Scientist: The target is a carrier domain-containing protein from Actinomycetes: MPDTQPTPLDLEDLRRTIAEVFCVDPGEVTDETRFVEDLGGDSLLALEVIVALEKKYTVRFAESDVRALTTLPRTYDVLADKLGAHG

The starting nanobody is: EVQLLESGGGLVQPGGSLRLSCAASGRTSSISIMAWFRQAPGKERELVSEISPFRKTKYADSVKGRFTISRDNSKNTLYLQMNSLKPEDTAVYYCNARTVTVGGRLDYWGQGTLVTVSS

Predicted complex (target, then binder):
């Protein structure tokens, strides 16, 4: 089925999406939570976050973007940039 | 739909201070960046400051050190503390909220609040 409903950048929806990839409760994904170090992730889960976010928001992450996908605030800021939120 | 209502504008002498507020209502859960813009007579609307949901800020060079943007996400309210006001700060100040999707960005604007800095 075609996807006709755009996915807005919503902070709580982003938190839930990351929590789902790491199989943790959204409450464990705080502003200070480091995805790999604090949620018990590995390189495969880190790649799954990238894939999930690229699919969810229809974006492509460059290598420089990927380095910033380490916490919720940094990930939000990368997505906000790619979706044209600033200016 | 997001509705924005500014308040706090007025007449102030140079060197004075004002605090602007902007209450957001409606579908506020998807608001990303909030910002203050201003428009002086005969000039284009310009960005004054913007703030992310995580309180990361940017300021126009002309207001750095004098203006402070803040937001209260629980009240969906945006603030601008304006200190050391100058006649050049005279403008209508607009609250701006942005929602973003893969399909693009939508900007919402308030009606504006007038700030006049004059002796």
């Amino acid at each position: 089925m075609p996807d006709t409903q755009p996915t807005p950048l919503d902070l709580e929806d982003l938190r839930r999406t990351i929590a789902e990839v790491f199989c943790v409760d959204p409450g464990e994904v705080t502003d200070e939570t480091r995805f790999v170090e604090d949620l018990g992730g590995d390189s495969l889960l880190a790649l799954e976050v990238i894939v999930a976010l690229e699919k969810k928001y229809t974006v492509r992450f460059a290598e420089s973007d990927v380095r910033a996908l380490t916490t919720l605030p940094r990930t939000y800021d990368v997505l906000a940039d790619k979706l044209g939120a600033h200016g | 739909e997001v509705q924005l209502l500014e308040s706090g504008g007025g007449l102030v002498q140079p060197g004075g201070s004002l605090r602007l507020s902007c209450a957001a209502s409606g579908r506020t859960s998807s608001i990303s960046i909030m910002a203050w813009f201003r428009q002086a007579p005969g000039k284009e609307r310009e960005l004054v400051s913007e703030i992310s949901p995580f309180r990361k800020t940017k300021y126009a060079d002309s207001v750095k050190g004098r203006f402070t943007i803040s937001r209260d996400n629980s009240k969906n309210t945006l603030y601008l503390q304006m200190n050391s006001l100058k006649p050049e700060d005279t403008a209508v100040y607009y609250c701006n909220a942005r929602t973003v999707t893969v399909g693009g960005r939508l900007d919402y604007w308030g009606q504006g609040t007038l700030v006049t800095v004059s002796s």

All structures and binding outcomes here are predictions, with no measurements behind them.

The first variant combines S30A, S32Q and T101V. What happens?

Colleague: Binder Ser30 grazes target Pro8, Leu9 and Asp10, Ser32 grazes target Tyr76 and Ala85, and Thr101 rests against target Pro6, Thr7 and Pro8. The replacements are predicted to be tolerated, without gain, so the starting design remains the current lead. No reliable pose emerges to explain why.

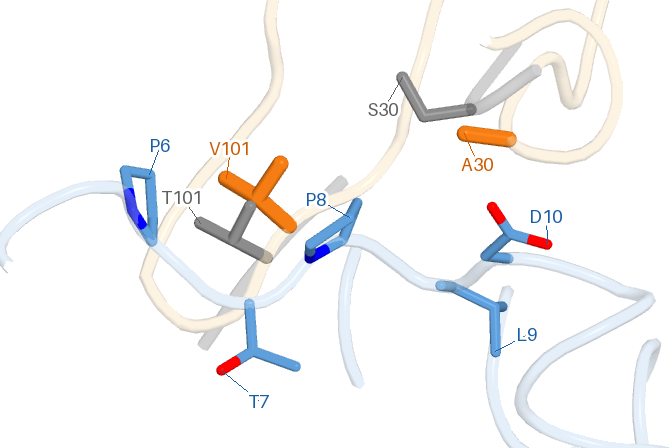
T101V and S30A are shown near target Pro6 through Asp10, with old side chains gray, new ones orange and target residues blue. In every panel, a dashed line is a polar contact in that particular model; some don't hold up in repeat predictions, and the text doesn't count them.

Scientist: What about S30A and T101V with P53V?

Colleague: Binder Pro53, in CDR2, lies against target Tyr76. This variant is predicted to bind more tightly and becomes the current lead. Val53 keeps that contact, Ala30 meets target Asp10, and Val101 touches target Pro6 and Pro8. Binder Arg27 gains a salt bridge to target Asp10, while binder Ile33 and Glu50 lose contact with target His86. The grip seems to shift toward CDR1, though no single replacement can take the credit.

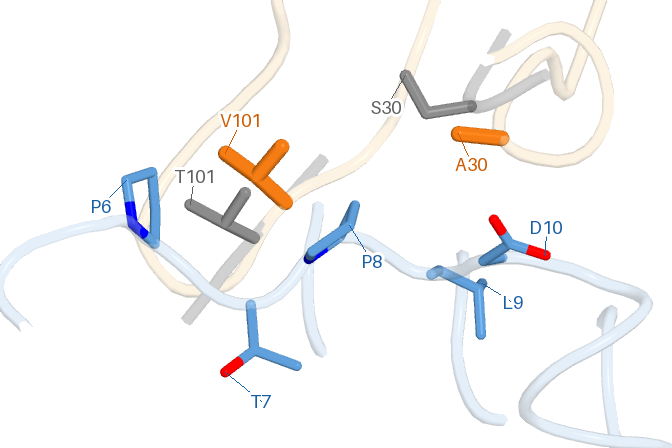
T101V and S30A appear beside target Pro6 through Asp10.

Scientist: And adding S29I, A30R and G104R?

Colleague: Binder Ser29 hydrogen-bonds to target Asp10, pairs backbones with Leu11 and touches Glu12. Ala30 also contacts target Asp10, and Gly104 skims target Leu83. The variant is expected to be a much weaker binder. Its placement is uncertain, but isoleucine cannot supply serine's side-chain hydrogen bond, which may contribute.

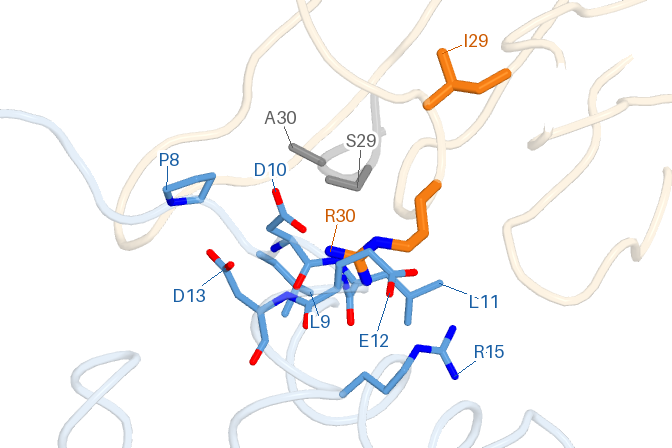
A30R and S29I are overlaid on the earlier pose near target Asp10 and Glu12.

Scientist: What does A30P do alone?

Colleague: It replaces the CDR1 alanine against target Asp10, and is predicted to destabilize the complex greatly. No dependable pose results. Proline restricts the backbone and lacks an amide hydrogen, so it may distort this loop.

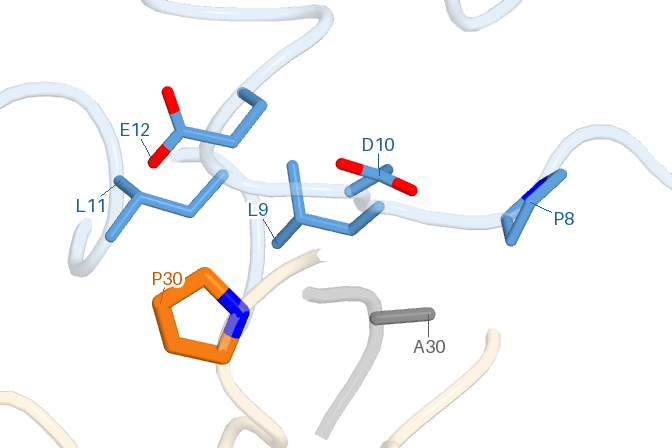
A30P is overlaid on the earlier pose near target Asp10.

Scientist: How about A30S, V100A and R105L?

Colleague: Binder Ala30 touches target Asp10. In CDR3, Val100 pairs backbones with target Leu9 and nestles against it and Leu83, while Arg105 has no stable partner. This variant is predicted to bind more weakly, with its contacts unresolved. Alanine at 100 may cover too little of that hydrophobic patch.

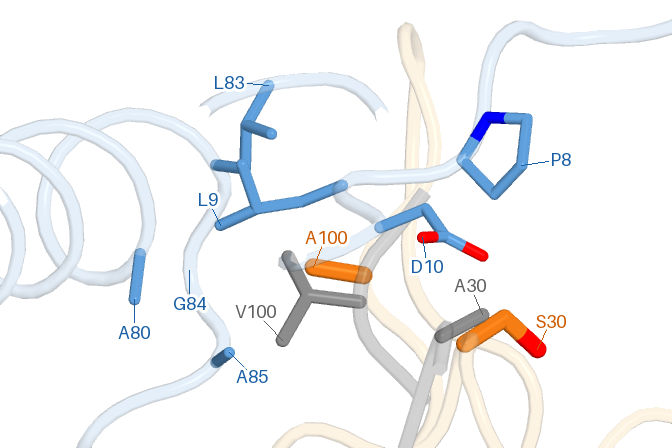
V100A and A30S are shown with target Leu9, Asp10 and Leu83.

Scientist: And S29L, S32L and V100Q?

Colleague: Binder Ser29 bonds to target Asp10 and Leu11, Ser32 leans on target Tyr76, and Val100 contacts target Leu9 and Leu83. Together the replacements are predicted to be severely damaging. With no trustworthy pose, I can only suspect the lost hydroxyl at 29 and a polar amide facing leucines.

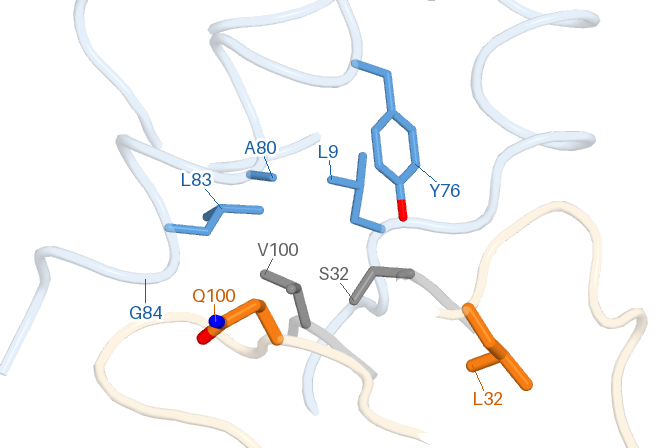
V100Q and S32L are superimposed on the earlier pose near target Leu9, Tyr76 and Leu83.

Scientist: What happens with S32K and F54Q?

Colleague: Both original residues touch target Tyr76, and binder Phe54 also reaches target Leu11, Asp31 and Pro73. A far weaker binder is expected, and its position is unclear. Removing an aromatic ring from a largely hydrophobic surface is a plausible cause, although the lysine could contribute.

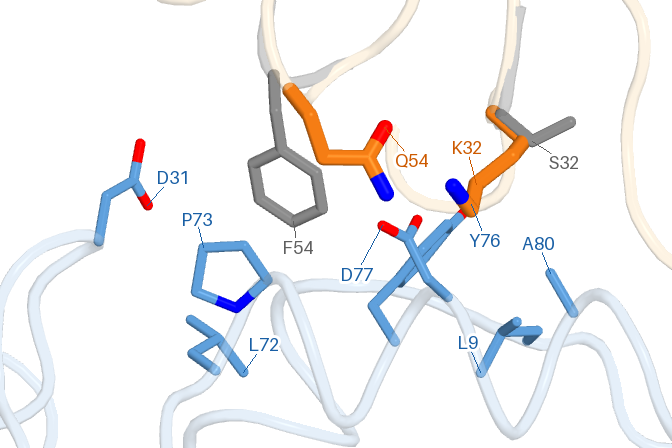
F54Q and S32K are overlaid on the earlier pose near target Pro73 and Tyr76.

Scientist: How do S29R, A30K and V102I fare?

Colleague: Binder Ser29 and Ala30 engage target Asp10. Val102 pairs backbones with target Thr7 and touches Tyr57 and Leu83. The variant is predicted to bind much more weakly, without a settled pose. Positive charges might seem suited to the acidic target stretch, but these long side chains may not fit.

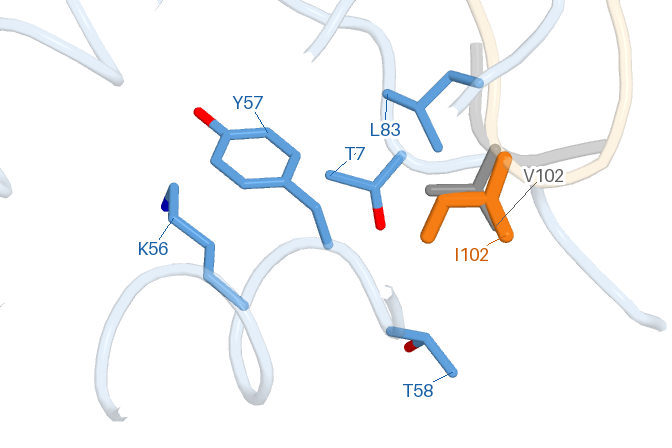
V102I appears with target Thr7, Tyr57 and Leu83.

Scientist: And S29D by itself?

Colleague: The serine hydrogen-bonds to target Asp10 and lies against Glu12. This replacement is predicted to destabilize the complex sharply. The new contacts are uncertain, but aspartate probably trades a hydrogen bond for repulsion between acids.

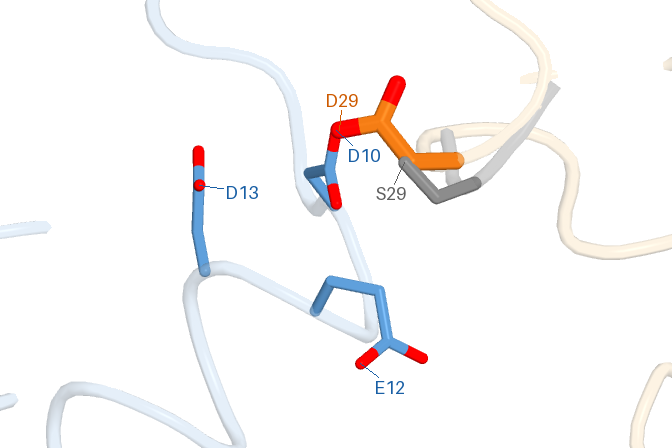
S29D is superimposed on the earlier pose near target Asp10, Glu12 and Asp13.

Scientist: What about F54I, V101E and V102H?

Colleague: Binder Phe54 covers the patch around target Tyr76, Val101 touches target Pro6 and Pro8, and Val102 meets target Thr7, Tyr57 and Leu83. The combination is predicted to be highly damaging and yields no convincing pose. Charged or polar groups may suit the valines' sites poorly, and the ring is lost too.

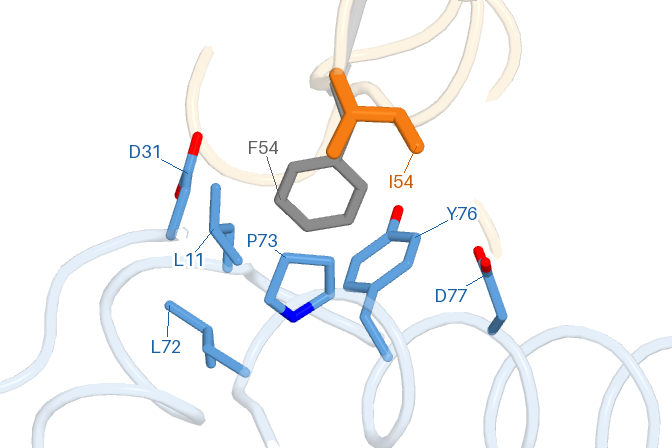
F54I is overlaid on the earlier pose near target Leu11, Pro73 and Tyr76.

Scientist: And R27W with A30Y?

Colleague: Binder Arg27 forms salt bridges with target Asp10 and Asp13, and binder Ala30 touches the former. This is expected to be a much weaker binder. Its geometry is unresolved, but tryptophan cannot keep those bridges, and tyrosine may crowd the loop.

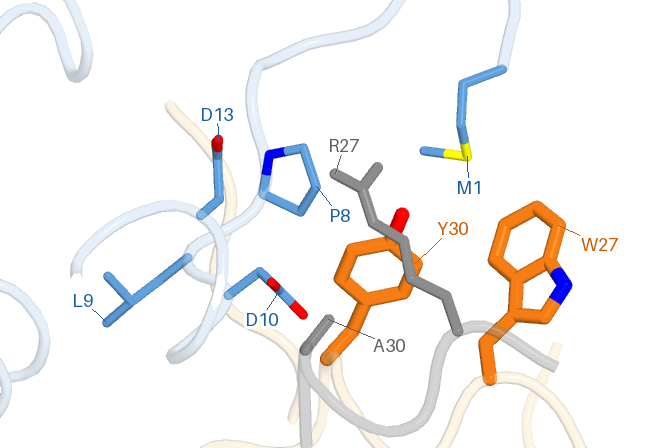
A30Y and R27W are shown with target Pro8, Asp10 and Asp13.

Scientist: What does S32G do?

Colleague: Binder Ser32 rests on target Tyr76. Glycine is predicted to be tolerated, with no advantage, so the current lead stays. It only brushes the ring, suggesting that the serine's contact adds little.

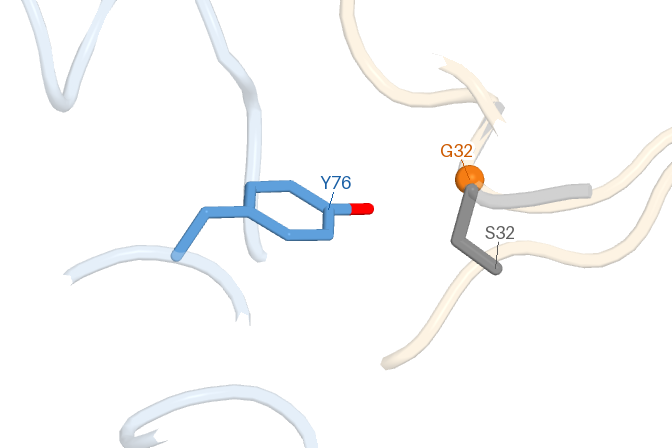
S32G appears beside target Tyr76.

Scientist: How about V100L?

Colleague: The valine sits against target Leu9 and Leu83. Leucine is predicted to stabilize the complex, and this variant becomes the current lead. Leu100 retains the backbone bond and packing with target Leu9 and reaches Ala80, so its longer hydrophobic side chain probably fills the site better. Binder Val101 gains target Thr7, while binder Ser32, Phe54 and Val102 lose their packing with target Tyr76, Asp31 and Leu83, respectively.

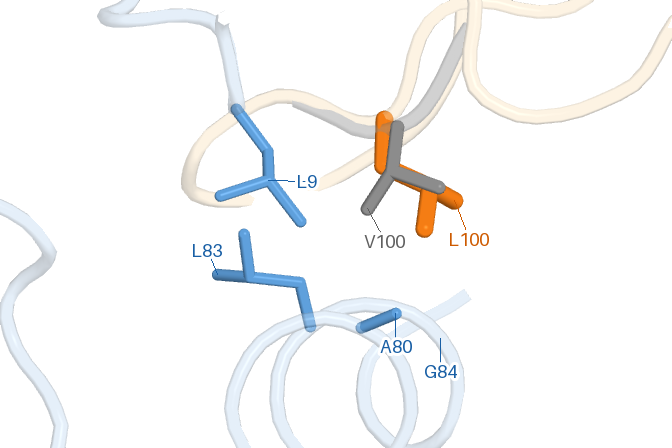
V100L is shown with target Leu9, Ala80 and Leu83.

Scientist: And R98K with T99V?

Colleague: In CDR3, Arg98 has no lasting target contact, and Thr99 only grazes target Pro8. The pair is predicted to be advantageous and joins the current lead. Lys98 still has no steady partner and Val99 still grazes that proline, so the contacts don't explain the gain.

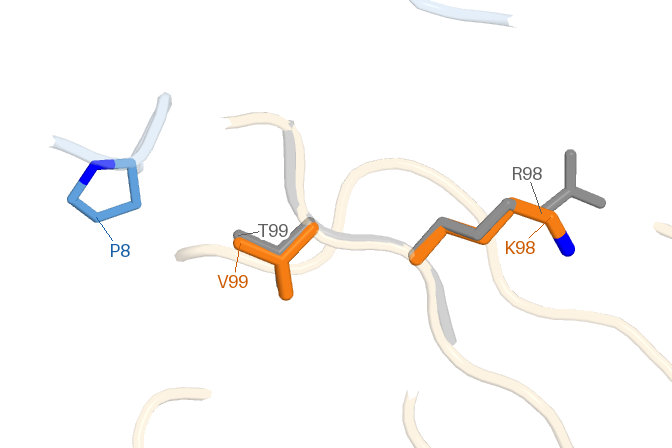
T99V and R98K are shown with target Pro8.

Scientist: What happens with R55G?

Colleague: Arg55, in CDR2, has no consistent contact with the target. The variant is predicted to bind about as tightly, and isn't carried forward. Glycine finds no partner either, which fits a position outside the interface.

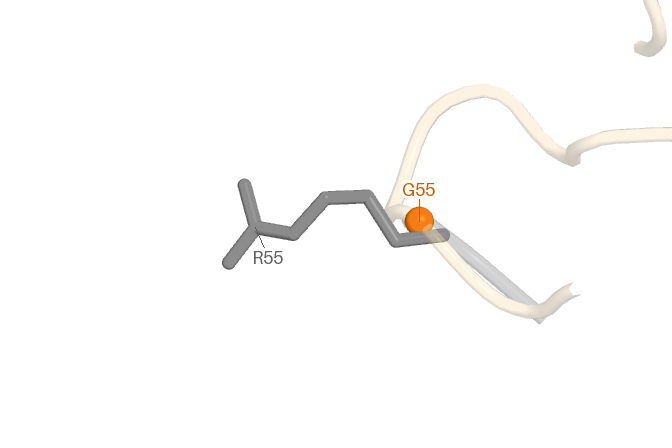
R55G is shown with no target residue close enough to draw.

Scientist: How do V53N, F54S and R105L fare?

Colleague: Binder Val53 and Phe54 share target Tyr76, with Phe54 also touching target Leu11 and Pro73. Binder Arg105 skims target Gly87. The replacements are predicted to destabilize the complex greatly. No reliable pose emerges, but two polar side chains would plausibly undo CDR2's hydrophobic packing.

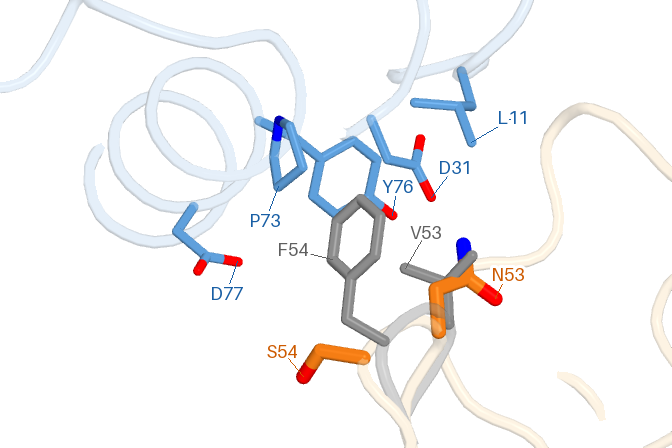
F54S and V53N are overlaid on the earlier pose near target Leu11, Pro73 and Tyr76.

Scientist: And F54I with R105I?

Colleague: Binder Phe54 again spans target Leu11, Pro73 and Tyr76, and Arg105 brushes target Gly87. This variant is predicted to bind more weakly. Ile54 keeps target Pro73 and Tyr76 but exchanges Leu11 for Asp77. Ile105 grazes target Gly84, and binder Ser32 gains a hydrogen bond to target Tyr76. Isoleucine may lack the ring's reach, though neither replacement is tested alone.

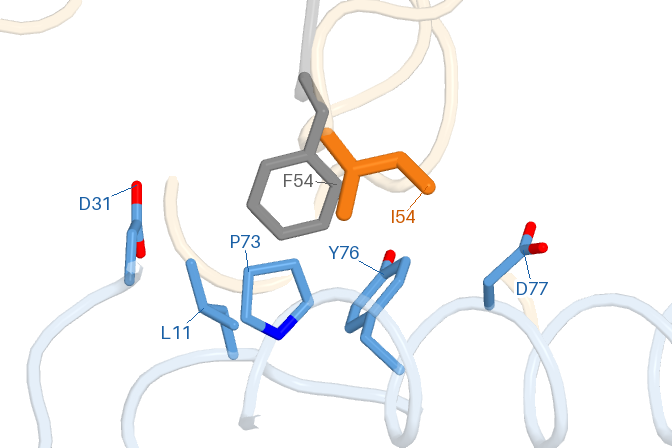
F54I appears with target Leu11, Pro73, Tyr76 and Asp77.

Scientist: Which design is best overall?

Colleague: The one carrying S30A, P53V, R98K, T99V, V100L and T101V. It is expected to be a much stronger binder than the start, with moderate confidence in its modelled interface. Its sequence is: EVQLLESGGGLVQPGGSLRLSCAASGRTSAISIMAWFRQAPGKERELVSEISVFRKTKYADSVKGRFTISRDNSKNTLYLQMNSLKPEDTAVYYCNAKVLVVGGRLDYWGQGTLVTVSS

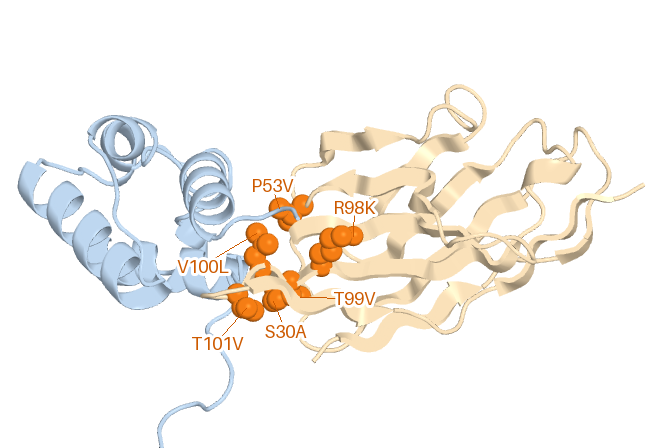
The whole final complex shows the target in pale blue, the binder in pale orange and side chains differing from the start as orange spheres.

Scientist: So what does this target want from a binder?

Colleague: In CDR1, the predictions favor Arg27 bridging to target Asp10 and Asp13, Ser29 hydrogen-bonding to target Asp10, and a small Ala30. In CDR2, they favor hydrophobic Val53 and aromatic Phe54 around target Tyr76. In CDR3, they favor nonpolar Leu100, Val101 and Val102 along target Pro6 through Leu9, with backbone hydrogen bonds from positions 100 and 102. Binder Lys98 and Val99 help as a pair, for unclear reasons.

The clearest things to avoid are aspartate at 29 and proline at 30. The predictions also disfavor bulky residues at those positions, losing Arg27 or Phe54, and polar replacements at the hydrophobic contacts, although that evidence comes only from combined replacements.